The target is a bacterial nucleotidyltransferase substrate-binding protein of the HI0074 family.

Target sequence: MDNDVRWKQRLDNFRKAILQLTEFIEKPELNKFEKQGLIQCFEYTFELAWKTMKDYLEEQGFTIKSPRMAIQTGFQIQLLQDGHVWIDALEKRNLMAHTYDENLTNEAEGLIRTSYYAMLQALFCALEGMA

Starting minibinder: EERKLTADEYFELFFEYYEEYRAEGKSPEEAFIEANEKALKLVIKSKDEEVLKAFLKKKSEFMDLVL

All structures and effects on binding described here were computed, and none was measured.

The first variant, Lys59→Arg in helix 3 of the binder, was predicted to leave binding about unchanged. Lysine donated a hydrogen bond to the target's Gln40, and arginine kept that bond while also resting against the glutamine. One long, positive side chain apparently served as well as the other, and the starting design remained the parent.

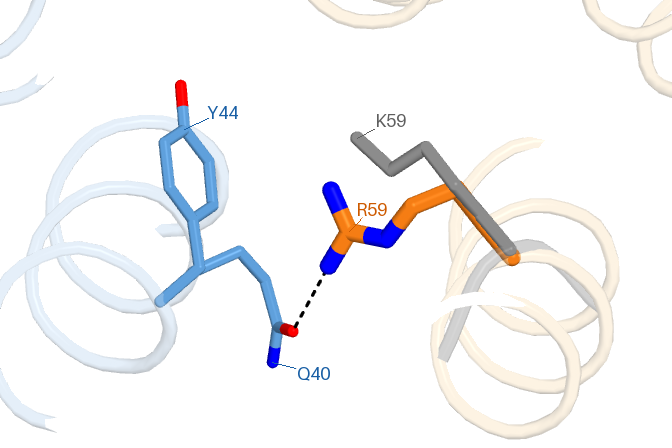
Lys59→Arg beside target Gln40 and Tyr44, with the old side chain in gray, the new one in orange and target residues in blue. Here and below, any dashes link polar atoms that lie close in one sampled model; the discussion ignores those that don't recur across predictions.

Ser27→Ala, in the binder loop before helix 2, was predicted to weaken binding. The serine only grazed target Asn13, yet the alanine variant could not be placed on the target with confidence. So slight a contact hardly explained this, though the hydroxyl may have helped shape the loop.

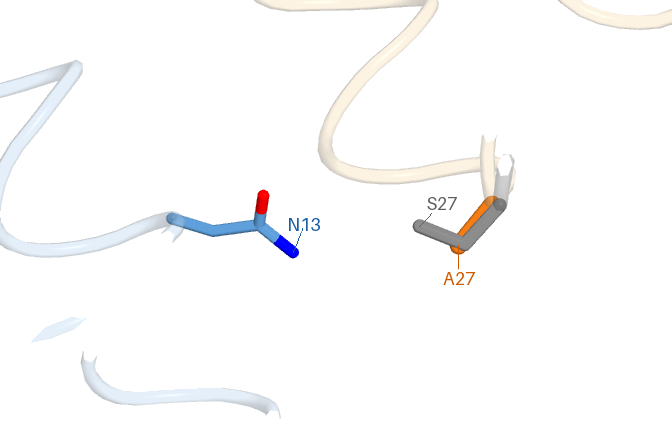
Ser27→Ala, shown with target Asn13.

Glu37→His, in helix 2, was predicted to strengthen binding greatly. The glutamate lay against target Gln20 but also put its negative charge close to that of target Glu23. Histidine preserved the Gln20 contact and formed a hydrogen bond with Glu23, so a likely repulsion gave way to an attraction. This variant became the parent.

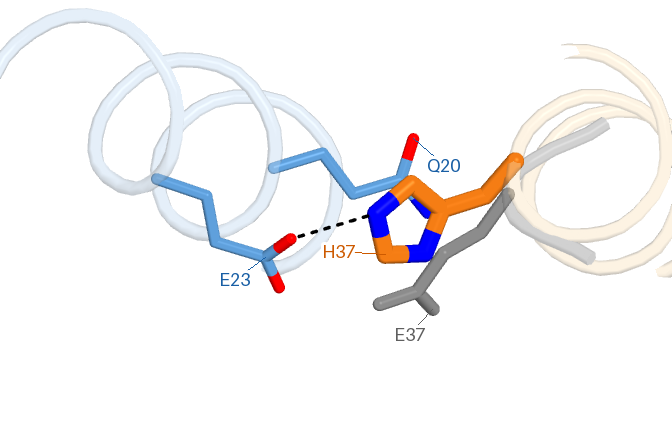
Glu37→His with Gln20 and Glu23 of the target.

The calculation disfavored Glu29→Ser, near the start of helix 2. Glutamate made a salt bridge with target Arg10, hydrogen-bonded to Asn13 and leaned on both Asn13 and Leu48. The short, uncharged serine managed only to brush Asn13. The binder's Leu67 picked up contacts with target Arg10 and Leu48, but these evidently did not make up the loss.

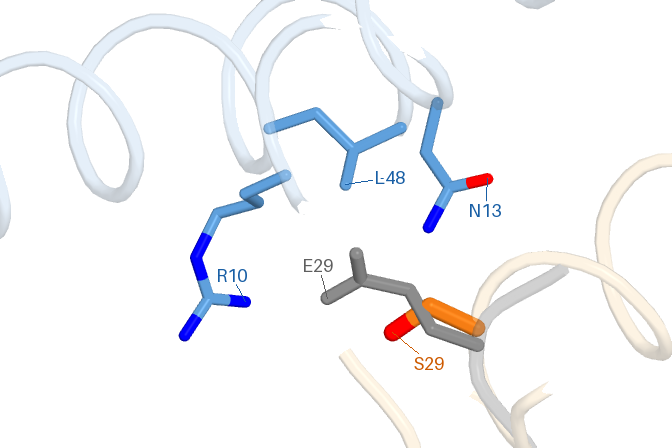
Glu29→Ser and the target residues Arg10, Asn13 and Leu48.

Ser27→Asp was predicted to be tolerated, with no clear gain. Aspartate turned the serine's faint contact with target Asn13 into a hydrogen bond. Together with the alanine result, this suggested that the loop wanted a small polar residue, whether or not it bonded to the target. The parent kept its serine.

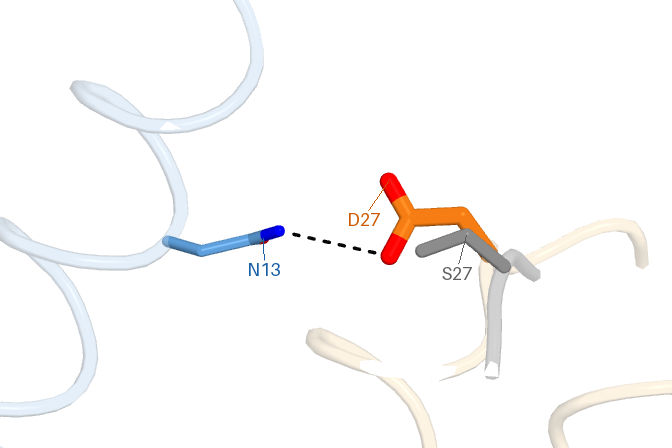
Ser27→Asp next to target Asn13.

Ile33→Leu, in helix 2, came out level with the parent by the score. Isoleucine nestled against target Asn13 and Leu48, while its backbone hydrogen-bonded to Gln20. Leucine did all of this and also reached Tyr44. The site seemed to accept either shape of aliphatic side chain, and isoleucine stayed.

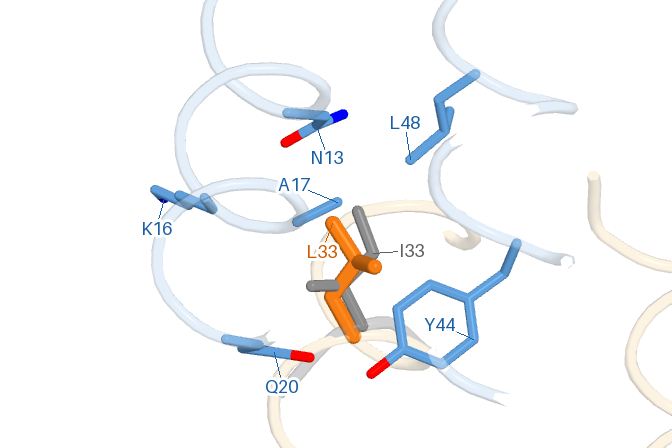
Ile33→Leu among target Asn13, Lys16, Ala17, Gln20, Tyr44 and Leu48.

Further along helix 2, Lys41→Asn made little difference to predicted binding. Lysine formed a salt bridge with target Glu23, whereas asparagine had no consistent contact with the target. The bridge therefore looked dispensable, perhaps because the binder's His37 already gave Glu23 a partner. The substitution was not carried forward.

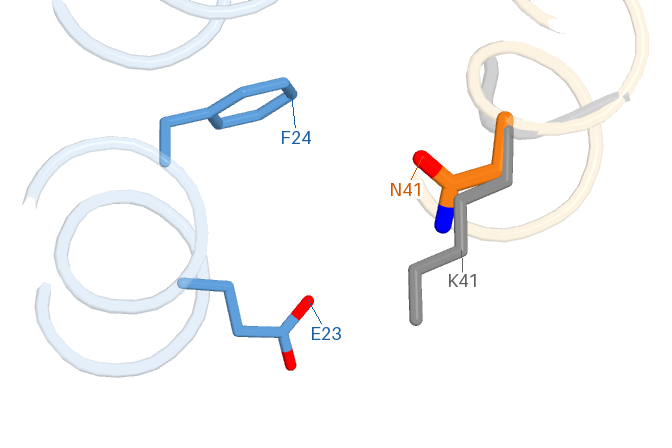
Lys41→Asn near Glu23 and Phe24 of the target.

His37→Lys was predicted to be highly damaging. Lysine still lay against target Gln20, and it replaced the histidine's hydrogen bond to Glu23 with a salt bridge, which sounds like a fair trade. However, the binder's Lys26 now sat near the like-charged target Lys16. That may have contributed, as may the exchange of a compact ring for a flexible chain, but the contacts did not fully account for so large a drop.

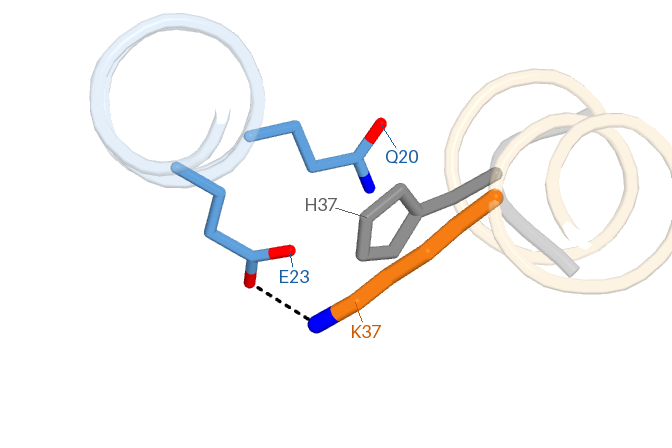
His37→Lys, drawn with target Gln20 and Glu23.

With Glu30→Val, in helix 2, the design was predicted to bind far more weakly. Glutamate formed a salt bridge with target Lys16, although it also lay near the negative Asp12. The valine variant yielded no reliable bound structure. Losing the charge pair was a plausible cause, as was placing a beta-branched residue, a relatively poor helix former, in a helix.

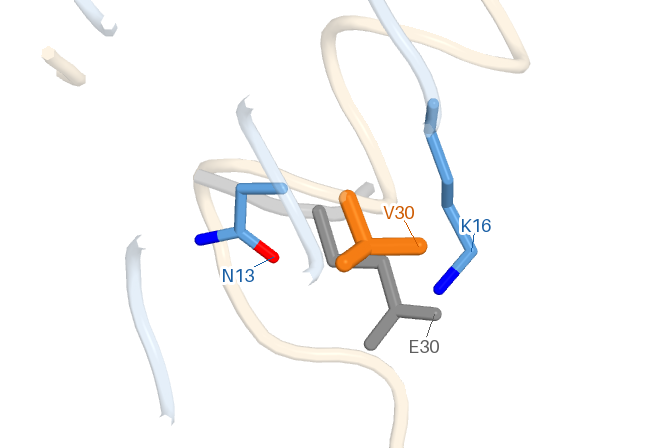
Glu30→Val alongside target Asn13 and Lys16.

Ile44→Leu, toward the end of helix 2, was strongly disfavored by the calculation. Isoleucine fitted against target Phe24, Phe33 and Glu34. Leucine retained the aromatic neighbors but lost Glu34. Since these side chains are isomers, the result pointed to shape: this patch appeared to need branching close to the backbone, even though the same swap had been tolerated at binder position 33.

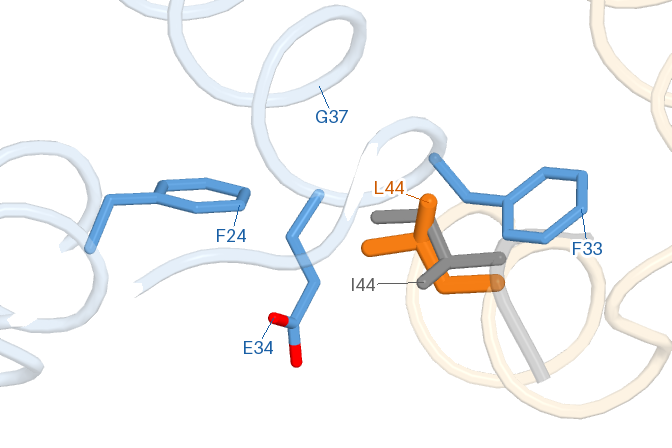
Ile44→Leu with target Phe24, Phe33, Glu34 and Gly37.

Asp48→Glu, in the binder loop between helices 2 and 3, was predicted to be neutral. Both acids made only glancing contact with target Phe33, so the extra methylene added nothing there. Elsewhere, the binder's Lys59 lost its hydrogen bond to target Gln40 without an evident penalty. Aspartate was retained.

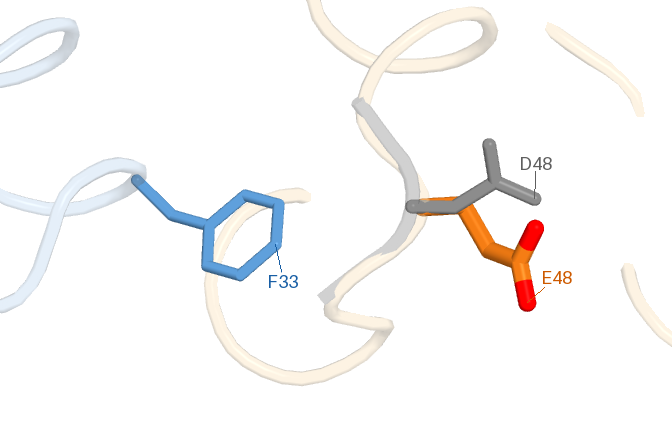
Asp48→Glu beside target Phe33.

In helix 3, Ser60→Ala was neither superior nor inferior by the score. Serine just skimmed target Glu43 and His98, and alanine made no lasting contact, so the hydroxyl seemed to contribute little. The binder's Glu29 settled against target Arg10 and its Lys26 approached target Lys16, with no net effect. The parent was unchanged.

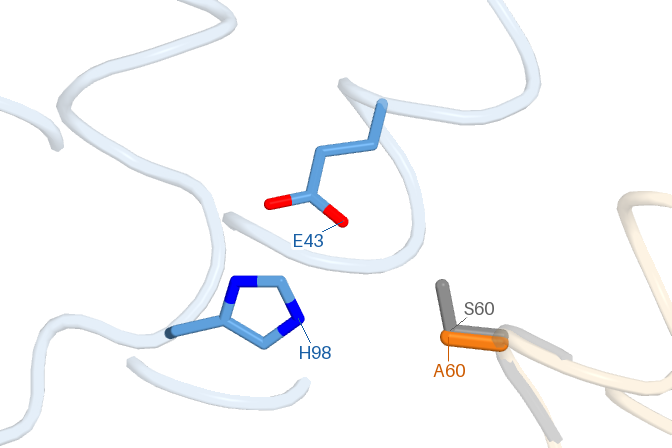
Ser60→Ala, shown with Glu43 and His98 of the target.

Leu52→Phe, earlier in helix 3, was predicted to bind more weakly. Both side chains sat against target Phe33 and Gln36, and the variant even added contacts from binder Glu29 to target Arg10 and from binder Glu49 to target Phe33. The contacts thus offered no explanation, although a rigid ring may have fitted the space less comfortably than leucine.

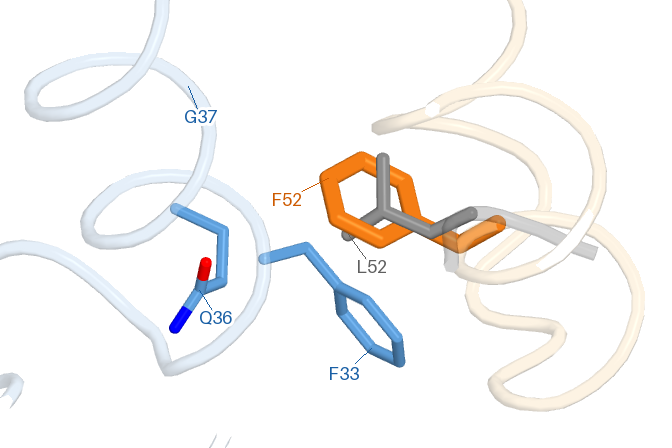
Leu52→Phe against target Phe33, Gln36 and Gly37.

Ser60→Tyr was predicted to be tolerated without improving binding. Tyrosine rested on target Glu43, which the serine had scarcely reached. With alanine, serine and tyrosine all performing alike, this looked like a roomy edge of the interface where extra contact earned little. Serine remained in the parent.

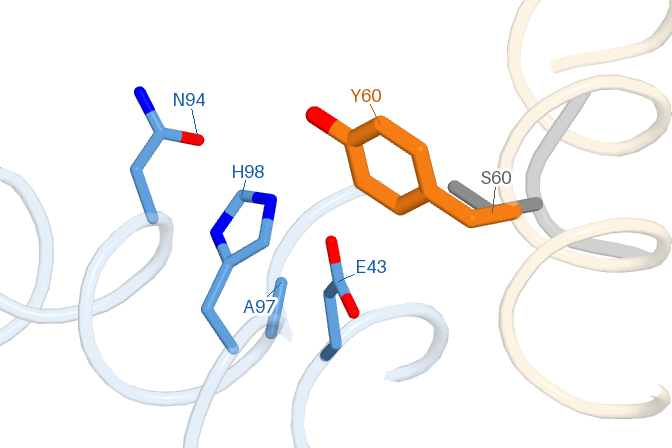
Ser60→Tyr with target Glu43, Asn94, Ala97 and His98.

His37→Asn was far inferior to the parent by the score. Asparagine maintained the contact with target Gln20 but lost the hydrogen bond to Glu23, presumably for lack of reach. Glutamate, lysine and asparagine had now all fallen well short of histidine, suggesting that the site rewarded a ring able both to lie on Gln20 and to donate a hydrogen bond to Glu23.

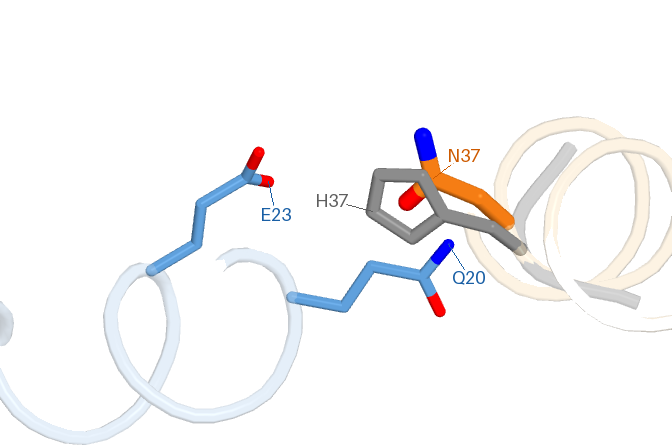
His37→Asn near target Gln20 and Glu23.

Ile33→Arg was predicted to weaken binding severely. In place of the isoleucine's fit against target Asn13 and Leu48, there was no trustworthy docked arrangement to inspect. A long, charged side chain was probably hard to bury in a spot that had accepted both isoleucine and leucine.

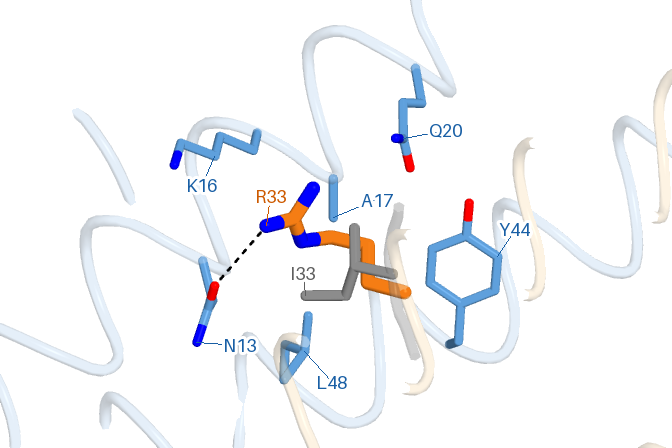
Ile33→Arg surrounded by target Asn13, Lys16, Ala17, Gln20, Tyr44 and Leu48.

The calculation heavily disfavored Asp48→Trp. Aspartate had only a marginal contact with target Phe33, and the position of the tryptophan variant on the target was left uncertain. Because glutamate had been tolerated, the loop may have needed an acidic or at least polar residue, or lacked room for an indole ring.

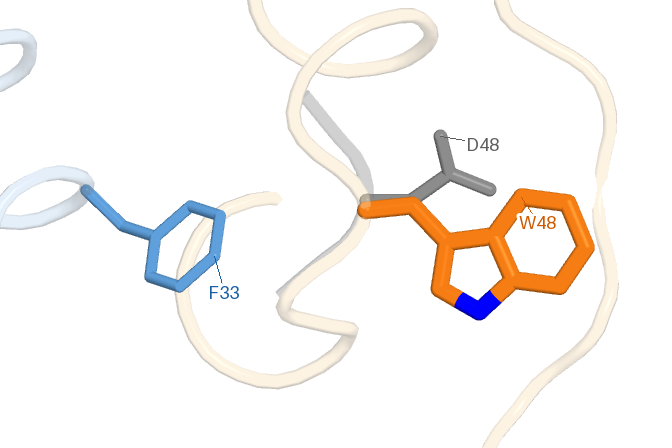
Asp48→Trp, drawn with target Phe33.

Lys59→Ala was predicted to be highly advantageous. Lysine had hydrogen-bonded to target Gln40 and pressed against it, while alanine hardly touched it, so direct contacts did not explain the gain. One reading, consistent with arginine having been neutral, was that a long, positive side chain cost more here through crowding or desolvation than its hydrogen bond repaid. This variant became the new parent.

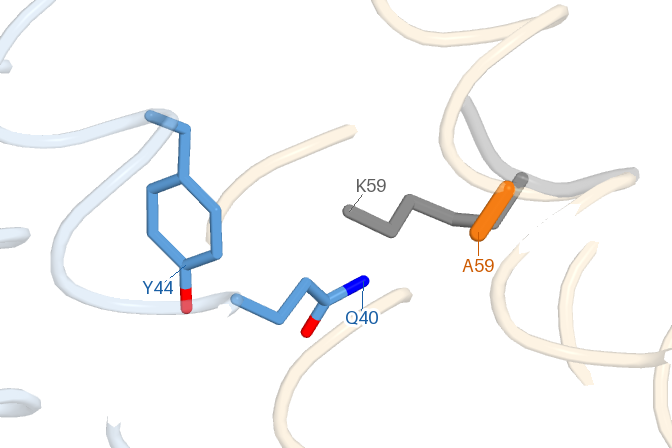
Lys59→Ala with Gln40 and Tyr44 of the target.

Lys47→His, in the loop after helix 2, left predicted binding essentially where it was. Either side chain lay against target Phe33, suggesting that the contact did not depend on lysine's charge. The binder's Glu30 also came near target Asp12, a like charge, at no clear cost. Lysine was kept.

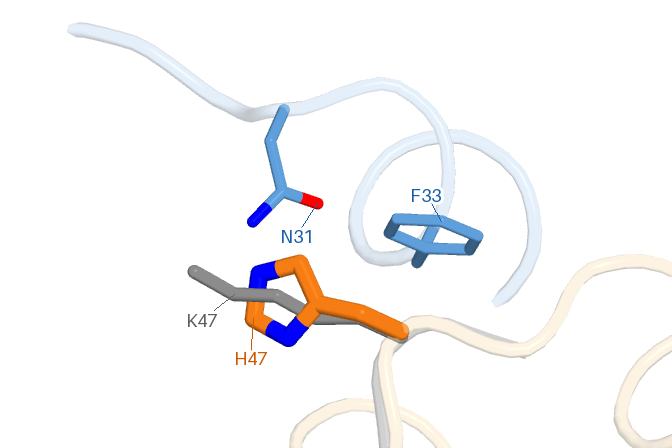
Lys47→His next to target Asn31 and Phe33.

The best design overall carried Glu37→His and Lys59→Ala. It was predicted to bind much more tightly than the starting minibinder, and its interface was modelled with confidence. Target Gln40 still had a hydrogen-bond partner, now the binder's Asn36, which had bonded to target Tyr44 in the starting design.

Final sequence: EERKLTADEYFELFFEYYEEYRAEGKSPEEAFIEANHKALKLVIKSKDEEVLKAFLKKASEFMDLVL

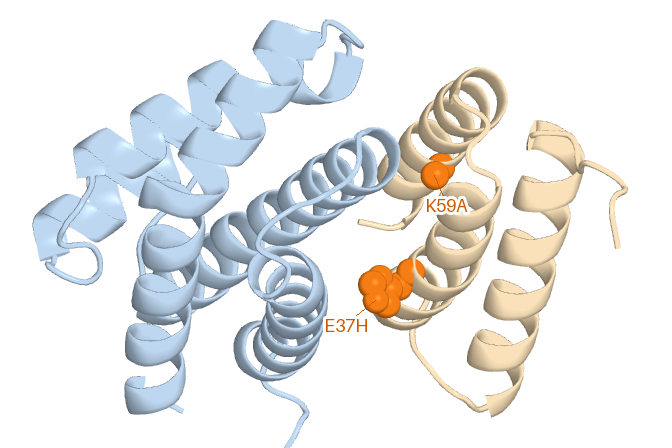
The final complex, with the target in pale blue, the binder in pale orange and the side chains that differ from the start as orange spheres.

For this target, the predictions favor a binder whose helix 2 carries several well-matched side chains. They call for glutamates at binder positions 29 and 30 to pair with target Arg10 and Lys16, isoleucine or leucine at 33 against target Asn13 and Leu48, histidine at 37 to engage target Gln20 and Glu23, and isoleucine at 44 on the target patch formed by Phe24, Phe33 and Glu34. In helix 3, they favor leucine at 52 and a small residue, alanine, at 59 opposite target Gln40. The binder's Phe32, Met63 and Leu67 also cover target Tyr44 in the model, though their importance was not tested.

The predictions argue against an acid at binder position 37 facing target Glu23, and against lysine or asparagine there. They also disfavor losing the glutamate at 29 or 30, arginine at 33, leucine at 44, phenylalanine at 52 and long, positive side chains at 59. In the loops, serine or aspartate is preferred to alanine at 27, and an acid to tryptophan at 48. Binder positions 41, 47 and 60 appear the most forgiving.